# Side-chain changes in a nanobody against a FeeM domain protein

The target is an N-acyl amino acid synthase FeeM catalytic core domain-containing protein from Lentisphaerota.

Target sequence, possibly a single domain: MDFNYMYRFIQTQDISHAGCAYRLRYHVYCDEKKWLDAGGYPEGEEMDAYDGHSVIFLALDPEGNAVGTIRLIVKDDMISLPIGLNFNTGKQHFDNACEISRMAVPRNYRRGNVAIGLMRILFRHVLAHGDELEHVYISVEDRFLLALNLLGFEFIPIGPPAFCCGDVLVPSMLRAAELEPSLQRNNRRFYEWLMEDPHVMAAGKDNLLHVYTRTGDRKLAWKNGGA

Starting nanobody and first reference, numbered sequentially: QVQLQESGGGLVQPGGSLRLSCAASGDISSFPILGWYRQSPGKQRELVATINRGGATEHVYSVKGRFTISRENAKNAWYLQMNSLKPEDTGVYYCHALWKGRQSSWGQGTQVTVSS

Predicted starting complex, target first:
Amino acid sequence: MDFNYMYRFIQTQDISHAGCAYRLRYHVYCDEKKWLDAGGYPEGEEMDAYDGHSVIFLALDPEGNAVGTIRLIVKDDMISLPIGLNFNTGKQHFDNACEISRMAVPRNYRRGNVAIGLMRILFRHVLAHGDELEHVYISVEDRFLLALNLLGFEFIPIGPPAFCCGDVLVPSMLRAAELEPSLQRNNRRFYEWLMEDPHVMAAGKDNLLHVYTRTGDRKLAWKNGGA
Amino acid sequence: QVQLQESGGGLVQPGGSLRLSCAASGDISSFPILGWYRQSPGKQRELVATINRGGATEHVYSVKGRFTISRENAKNAWYLQMNSLKPEDTGVYYCHALWKGRQSSWGQGTQVTVSS
């Protein structure tokens, strides 16, 4: 079997991988969506201060081209998380916390399985670091939150929706300790797929989001986003 | 490694102004992200403002309209103009420069105290 027919998912390891992620973010956030002003990024690379405190994942197509990225900001003593600064979250303390942000998948890959593969490698990272990552935060539009909950995640809103990053987003939280139990309870088939090798995915015909949510809703799709 | 040094901190009355400066030991024109952070008493360090190579700025909500970040590549420096200061702005302010490979430099910090 030719290895060129498998998608790959990696954590960025060097400046070349990081550059691919920043160019993908520029393409989606500045060129396509215009959520950010392209004039602020003259090298065609979108990067912010949180990237210095983050784990970044990259999706590669069978030819080795970068076709998607997602970011996990890991709270440390040096930063506050964007969700706590951009939303009224009440009494959240953000201890041992991380925040999902900056999903960027180009339009021609968006209806496939790149996004769900990025979510898999990200959540497998959370599981591998459960001692350190107790709370997982996300701010997403409500259809994306619905998609996550239909997959079996138990993200719970933690404050009122607010306009952020080009849309009205719902600040939400998941307890890392509940990640495996909630998936096993709510969607065991998806959980079993999530626990397969997160670094490879055969190029396939099925839309896995639709398969694992068991929905005929053709409007249910992954959305780029997050602060 | 570029070394960073803050200046301009001090004691000021509520409603007053201060201008913080960050001086770099080398060329800053290629740095993707330059920023200011602060650490208030009893709290964790937080981002205050950033400016990128293209001059686009971001400020956190609590300082919007009062603080302005700027950069001066010719002097290898960037600044935080702080107006309408409040007691809750009290803290140690750090300048920060972030490279594309996720390497970064921090200054040593400068104390800002807003007290009547």

All structures and effects on binding described here come from computer prediction, not laboratory measurement.

## Leu98→Phe

Problem: In the binder's CDR3, Leu98 rests against target Met47, Ala49 and Gly52. Does Leu98→Phe make the association less stable?

Solution: Yes, it is predicted to be less stable, so Leu98 stays. The mutant has no reliable modelled placement; perhaps the ring is too bulky here.

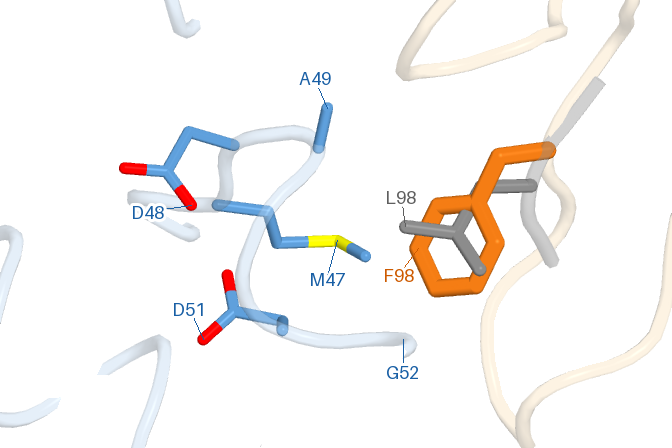
Leu98→Phe, with the old side chain gray, the new one orange, and target residues including Met47, Ala49 and Gly52 blue. The close-ups each come from a single predicted structure, whose polar contacts are dashed; the text goes by what most predictions agree on, which may be fewer bonds.

## Arg102→Tyr

Problem: Arg102, also in CDR3, touches target Ser54 and hydrogen-bonds to its backbone. Is binding lower or higher after Arg102→Tyr?

Solution: Predicted binding is lower, and the reference stands. No dependable contacts emerge, but a stiff aromatic ring may fit poorly where arginine can bend.

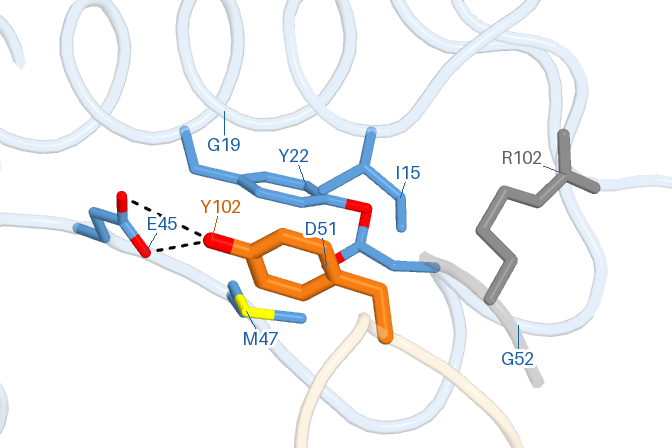
Arg102→Tyr near target Tyr22, Asp51 and Gly52.

## Ala56→Leu and Lys100→Val

Problem: Ala56 in CDR2 touches target Gly40. Lys100 in CDR3 lies against target Ile15 and Tyr22 and forms a salt bridge with Glu45. Do Ala56→Leu and Lys100→Val together tend to improve or spoil binding?

Solution: They seem to do neither in the prediction, and neither is kept. Leu56 adds contact with target Tyr41, while Val100 retains only target Tyr22. A gain and a loss may cancel.

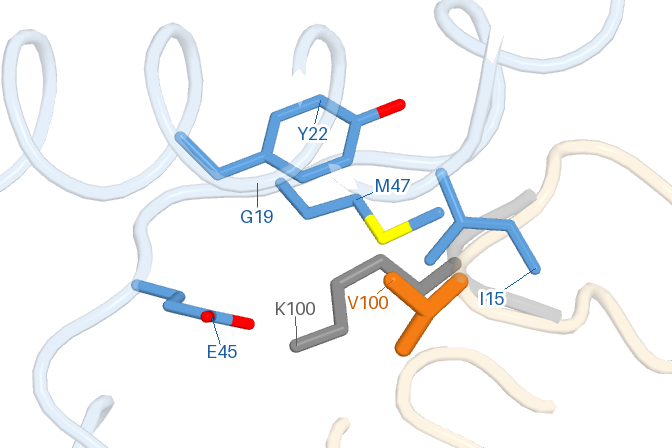
Lys100→Val near target Ile15, Tyr22 and Glu45.

## Trp99→Thr

Problem: Trp99 in CDR3 only grazes target Met47. What does Trp99→Thr do to the strength of the complex?

Solution: It strengthens the modelled complex, giving a new reference. Thr99 has just as little contact, but binder Arg102 gains a hydrogen bond to target Thr12 and packing against Asp51 and Ile56. Removing the large ring may let the loop settle better.

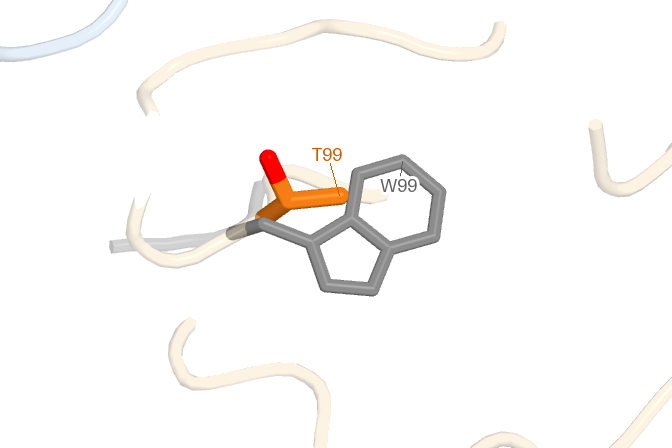
Trp99→Thr, with no target residue close enough to draw.

## Thr99→Trp and Gly101→Phe

Problem: In CDR3, Thr99 and Gly101 merely brush target Met47 and Ile15, respectively. Is the mutant with Thr99→Trp and Gly101→Phe a stronger binder?

Solution: No, it is predicted to be far weaker and is dropped. No convincing bound arrangement appears. Restoring tryptophan reverses a favorable change, and losing glycine may restrict the loop, though their shares cannot be separated.

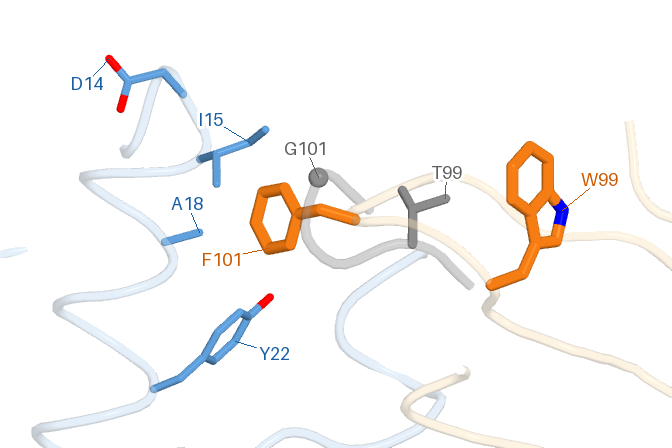
Thr99→Trp and Gly101→Phe, with target Asp14, Ile15, Ala18 and Tyr22.

## Asn52→Ser

Problem: Asn52 in CDR2 hydrogen-bonds to the backbone of target Gly40. Would you expect Asn52→Ser to help the binder engage?

Solution: Yes, it is predicted to help, and Ser52 joins the reference. Serine keeps the bond, and binder Gly54 gains a backbone-to-backbone hydrogen bond with the same glycine. The shorter side chain probably lets the two backbones approach.

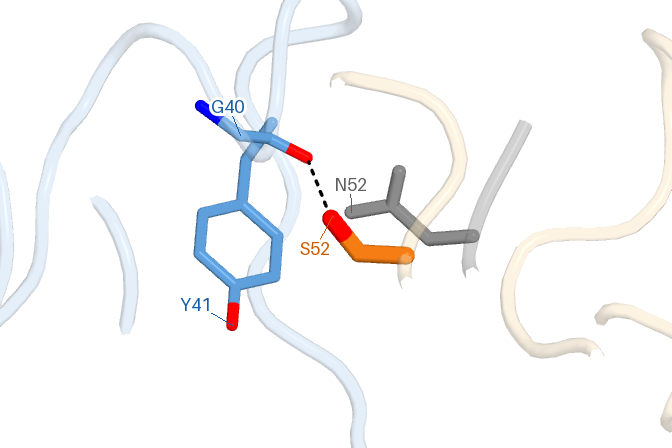
Asn52→Ser beside target Gly40 and Tyr41.

## Ile33→Val and Arg102→Ile

Problem: Ile33 in CDR1 sits against target Met47, Asp48 and Ala49. Binder Arg102 touches target Asp51 and Ile56 and bonds to the Ser54 backbone. Do Ile33→Val and Arg102→Ile destabilize the association?

Solution: No, the computed association becomes more stable, and both are kept. Val33 holds the same contacts, while Ile102 lies against target Asp51 and Gly52 without the hydrogen bond. Compact nonpolar side chains may suit this surface, but either change could be responsible.

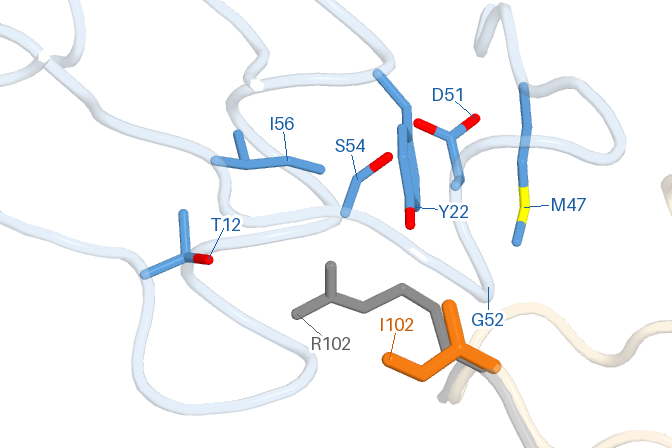
Arg102→Ile near target Asp51, Gly52, Ser54 and Ile56.

## Ser52→Asn and Lys100→Arg

Problem: Binder Ser52 bonds to target Gly40 and touches Tyr41. Binder Lys100 contacts target Ile15 and Tyr22 and pairs with Glu45, near the like-charged Arg23. Is binding lower or higher after Ser52→Asn and Lys100→Arg?

Solution: Lower, by prediction, so the reference holds. Asn52 bonds to target Tyr41 instead of Gly40, and Arg100 keeps the salt bridge but loses lysine's packing. Binder Ala56 leaves target Tyr41, while binder Leu47 gains target Ala49. Asparagine is the likelier cause, given the earlier preference for serine.

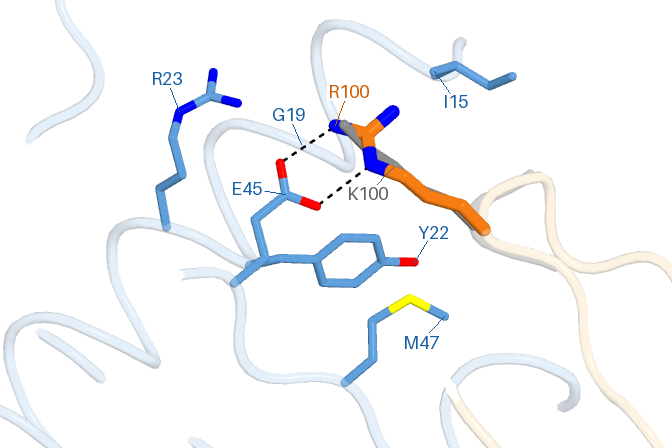
Lys100→Arg near target Tyr22, Arg23 and Glu45.

## Arg53→Tyr and Lys100→Tyr

Problem: Arg53 in CDR2 leans on target Pro42 and Glu43, and binder Lys100 pairs with target Glu45. Can you tell me whether Arg53→Tyr with Lys100→Tyr tends to improve or spoil binding?

Solution: The pair spoils predicted binding badly and is set aside. The binder cannot be placed with confidence. Trading two positive charges for bulky rings beside glutamates is a plausible cause.

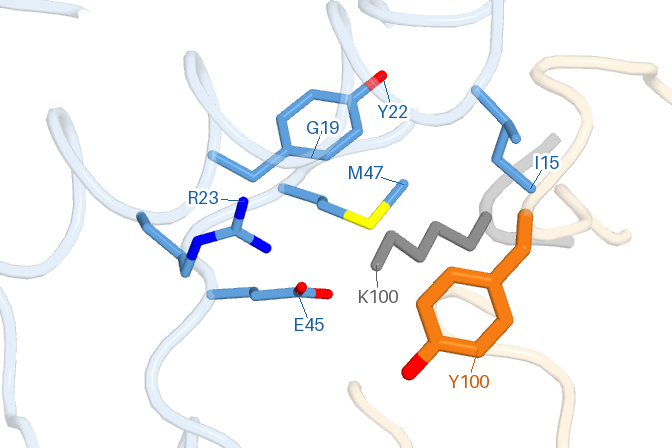
Lys100→Tyr near target Ile15, Tyr22 and Glu45.

## Lys100→Arg and Ile102→Val

Problem: Binder Lys100 still meets target Ile15, Tyr22 and Glu45, and binder Ile102 covers target Asp51 and Gly52. What do Lys100→Arg and Ile102→Val do to the strength of the complex?

Solution: They are predicted to strengthen it, and this mutant becomes the reference. Arg100 keeps the salt bridge, still near target Arg23, and Val102 keeps both neighbors. Binder Leu98 loses target Met47. These contacts do not explain the gain, and neither change can be credited alone.

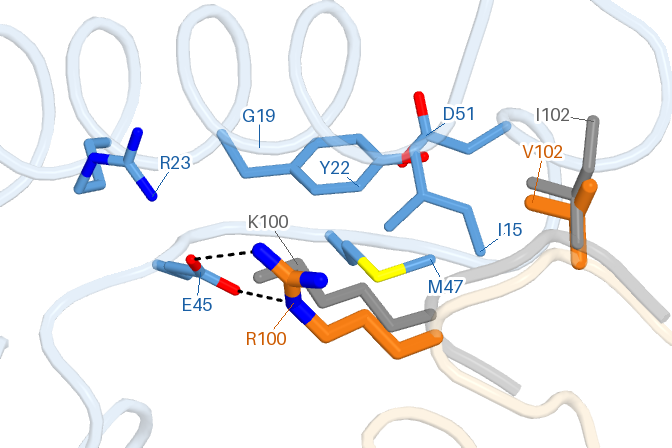
Lys100→Arg and Ile102→Val, with target Arg23, Glu45 and Asp51.

## Pro32→Asp and Ser52→Asn

Problem: Pro32 in CDR1 rests on target Met47, and binder Ser52 engages target Gly40 and Tyr41. Do Pro32→Asp and Ser52→Asn give a stronger binder?

Solution: No, the prediction is a much weaker one, and both are discarded. Asp32 still touches target Met47 but brings negative charge near Glu45. Asn52 keeps the bond to target Gly40, yet binder Gly54 loses its own and Val102 loses its packing. New contacts from binder Arg45 to target Ser80 and binder Ala56 to target Gly40 do not compensate. Repulsion may compound the cost of asparagine.

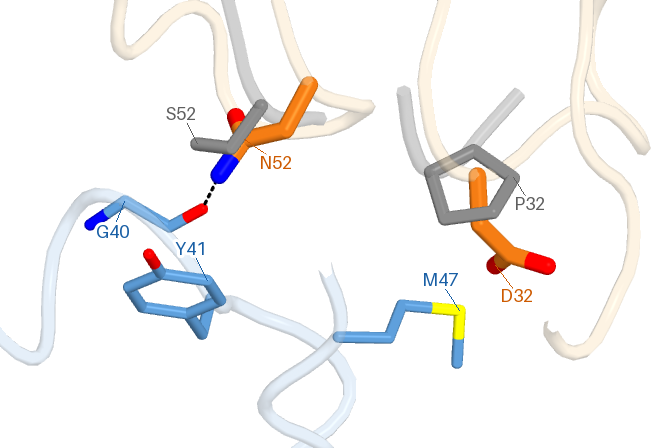
Pro32→Asp and Ser52→Asn, with target Gly40, Tyr41 and Met47.

## Arg100→Met

Problem: Binder Arg100 forms a salt bridge with target Glu45 but lies close to the target's positive Arg23. Would you expect Arg100→Met to help engagement?

Solution: No, it is expected to hinder engagement greatly, so arginine remains. Met100 touches target Tyr22 and Met47 but cannot form the salt bridge, which probably matters more. Valine's earlier tolerance here may reflect its partner, Leu56, or the different reference.

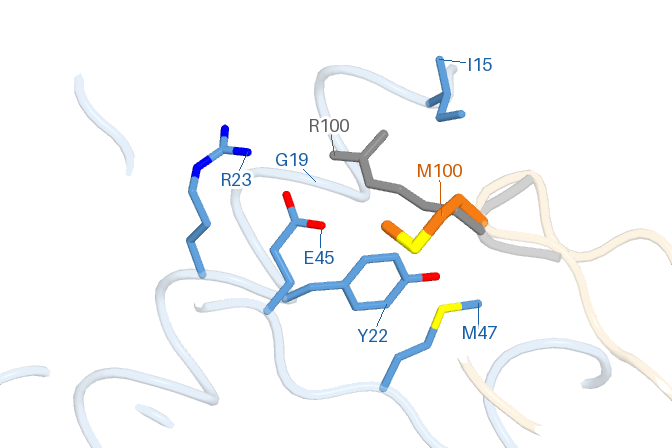
Arg100→Met near target Tyr22, Arg23, Glu45 and Met47.

## Val33→His and Arg100→Gln

Problem: Binder Val33 contacts target Met47, Asp48 and Ala49, while binder Arg100 pairs with target Glu45. Do Val33→His and Arg100→Gln make the association less stable?

Solution: Yes, far less stable as modelled, and neither is adopted. There is no trustworthy structure to inspect. Histidine may crowd its site, and neutral glutamine cannot replace the salt bridge.

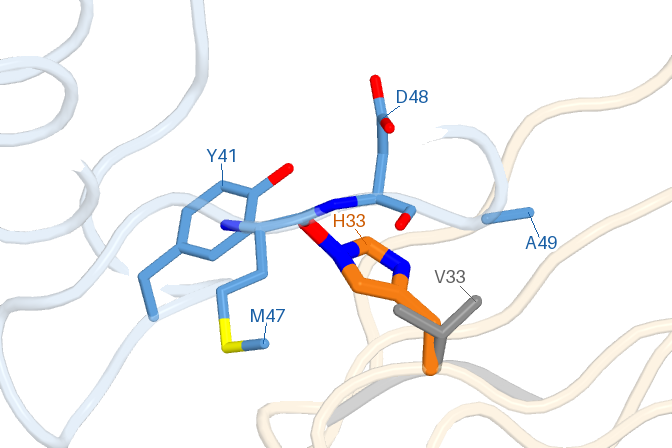
Val33→His near target Tyr41, Met47, Asp48 and Ala49.

## His59→Leu

Problem: His59 in CDR2 has no lasting contact with the target. Is binding lower or higher after His59→Leu?

Solution: Neither; predicted binding is essentially the same, and histidine stays. Leucine also finds no steady partner, presumably because the position lies outside the interface.

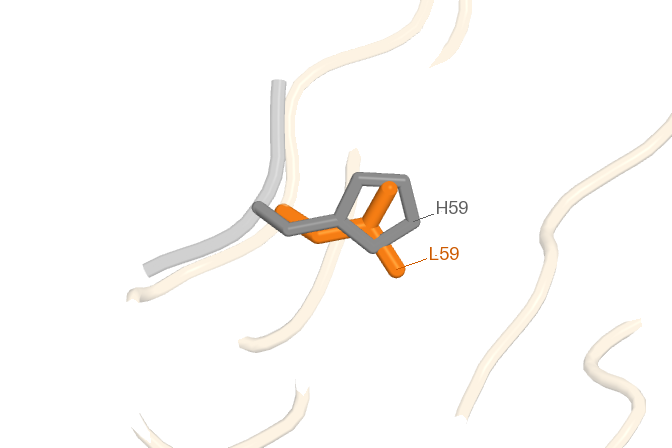
His59→Leu, with no target residue near enough to show.

## What the predictions favor

The best design carries Ile33→Val, Asn52→Ser, Trp99→Thr, Lys100→Arg and Arg102→Val. It is predicted to bind far better than the start, with a confidently modelled interface.

Final sequence: QVQLQESGGGLVQPGGSLRLSCAASGDISSFPVLGWYRQSPGKQRELVATISRGGATEHVYSVKGRFTISRENAKNAWYLQMNSLKPEDTGVYYCHALTRGVQSSWGQGTQVTVSS

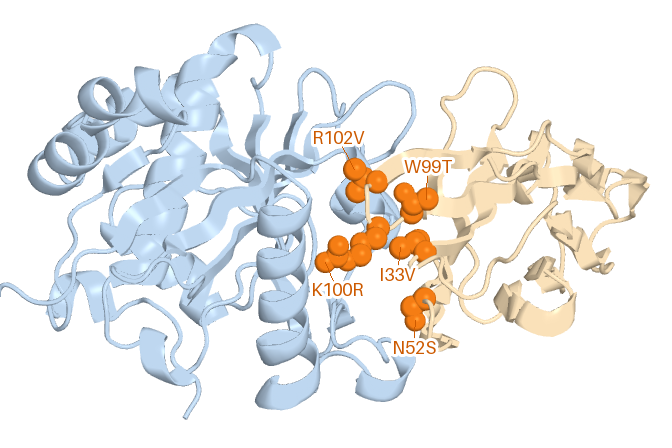
The final complex, with the target pale blue, the binder pale orange and side chains that differ from the start as orange spheres.

The predictions favor a positive side chain at binder position 100, facing target Glu45, and a small hydrogen-bonding serine at 52, which appears to let CDR2 meet the target's Gly40 backbone. Compact nonpolar residues suit binder positions 32 and 33, against target Met47, and 102, against target Asp51 and Gly52, although that evidence comes mostly from paired changes. At binder position 99, threonine is preferred to tryptophan despite scant contact.

The framework contributes untested contacts: binder Tyr37 with target Ile79, Gln44 with target Lys75, Arg45 and Trp106 with target Met78, Leu47 with target Tyr50, and Val60 with target Leu85.

In the binder, the predictions argue against aromatic rings at 98 and 102, asparagine at 52, removing the charge at 100 and, less certainly, an acid at 32.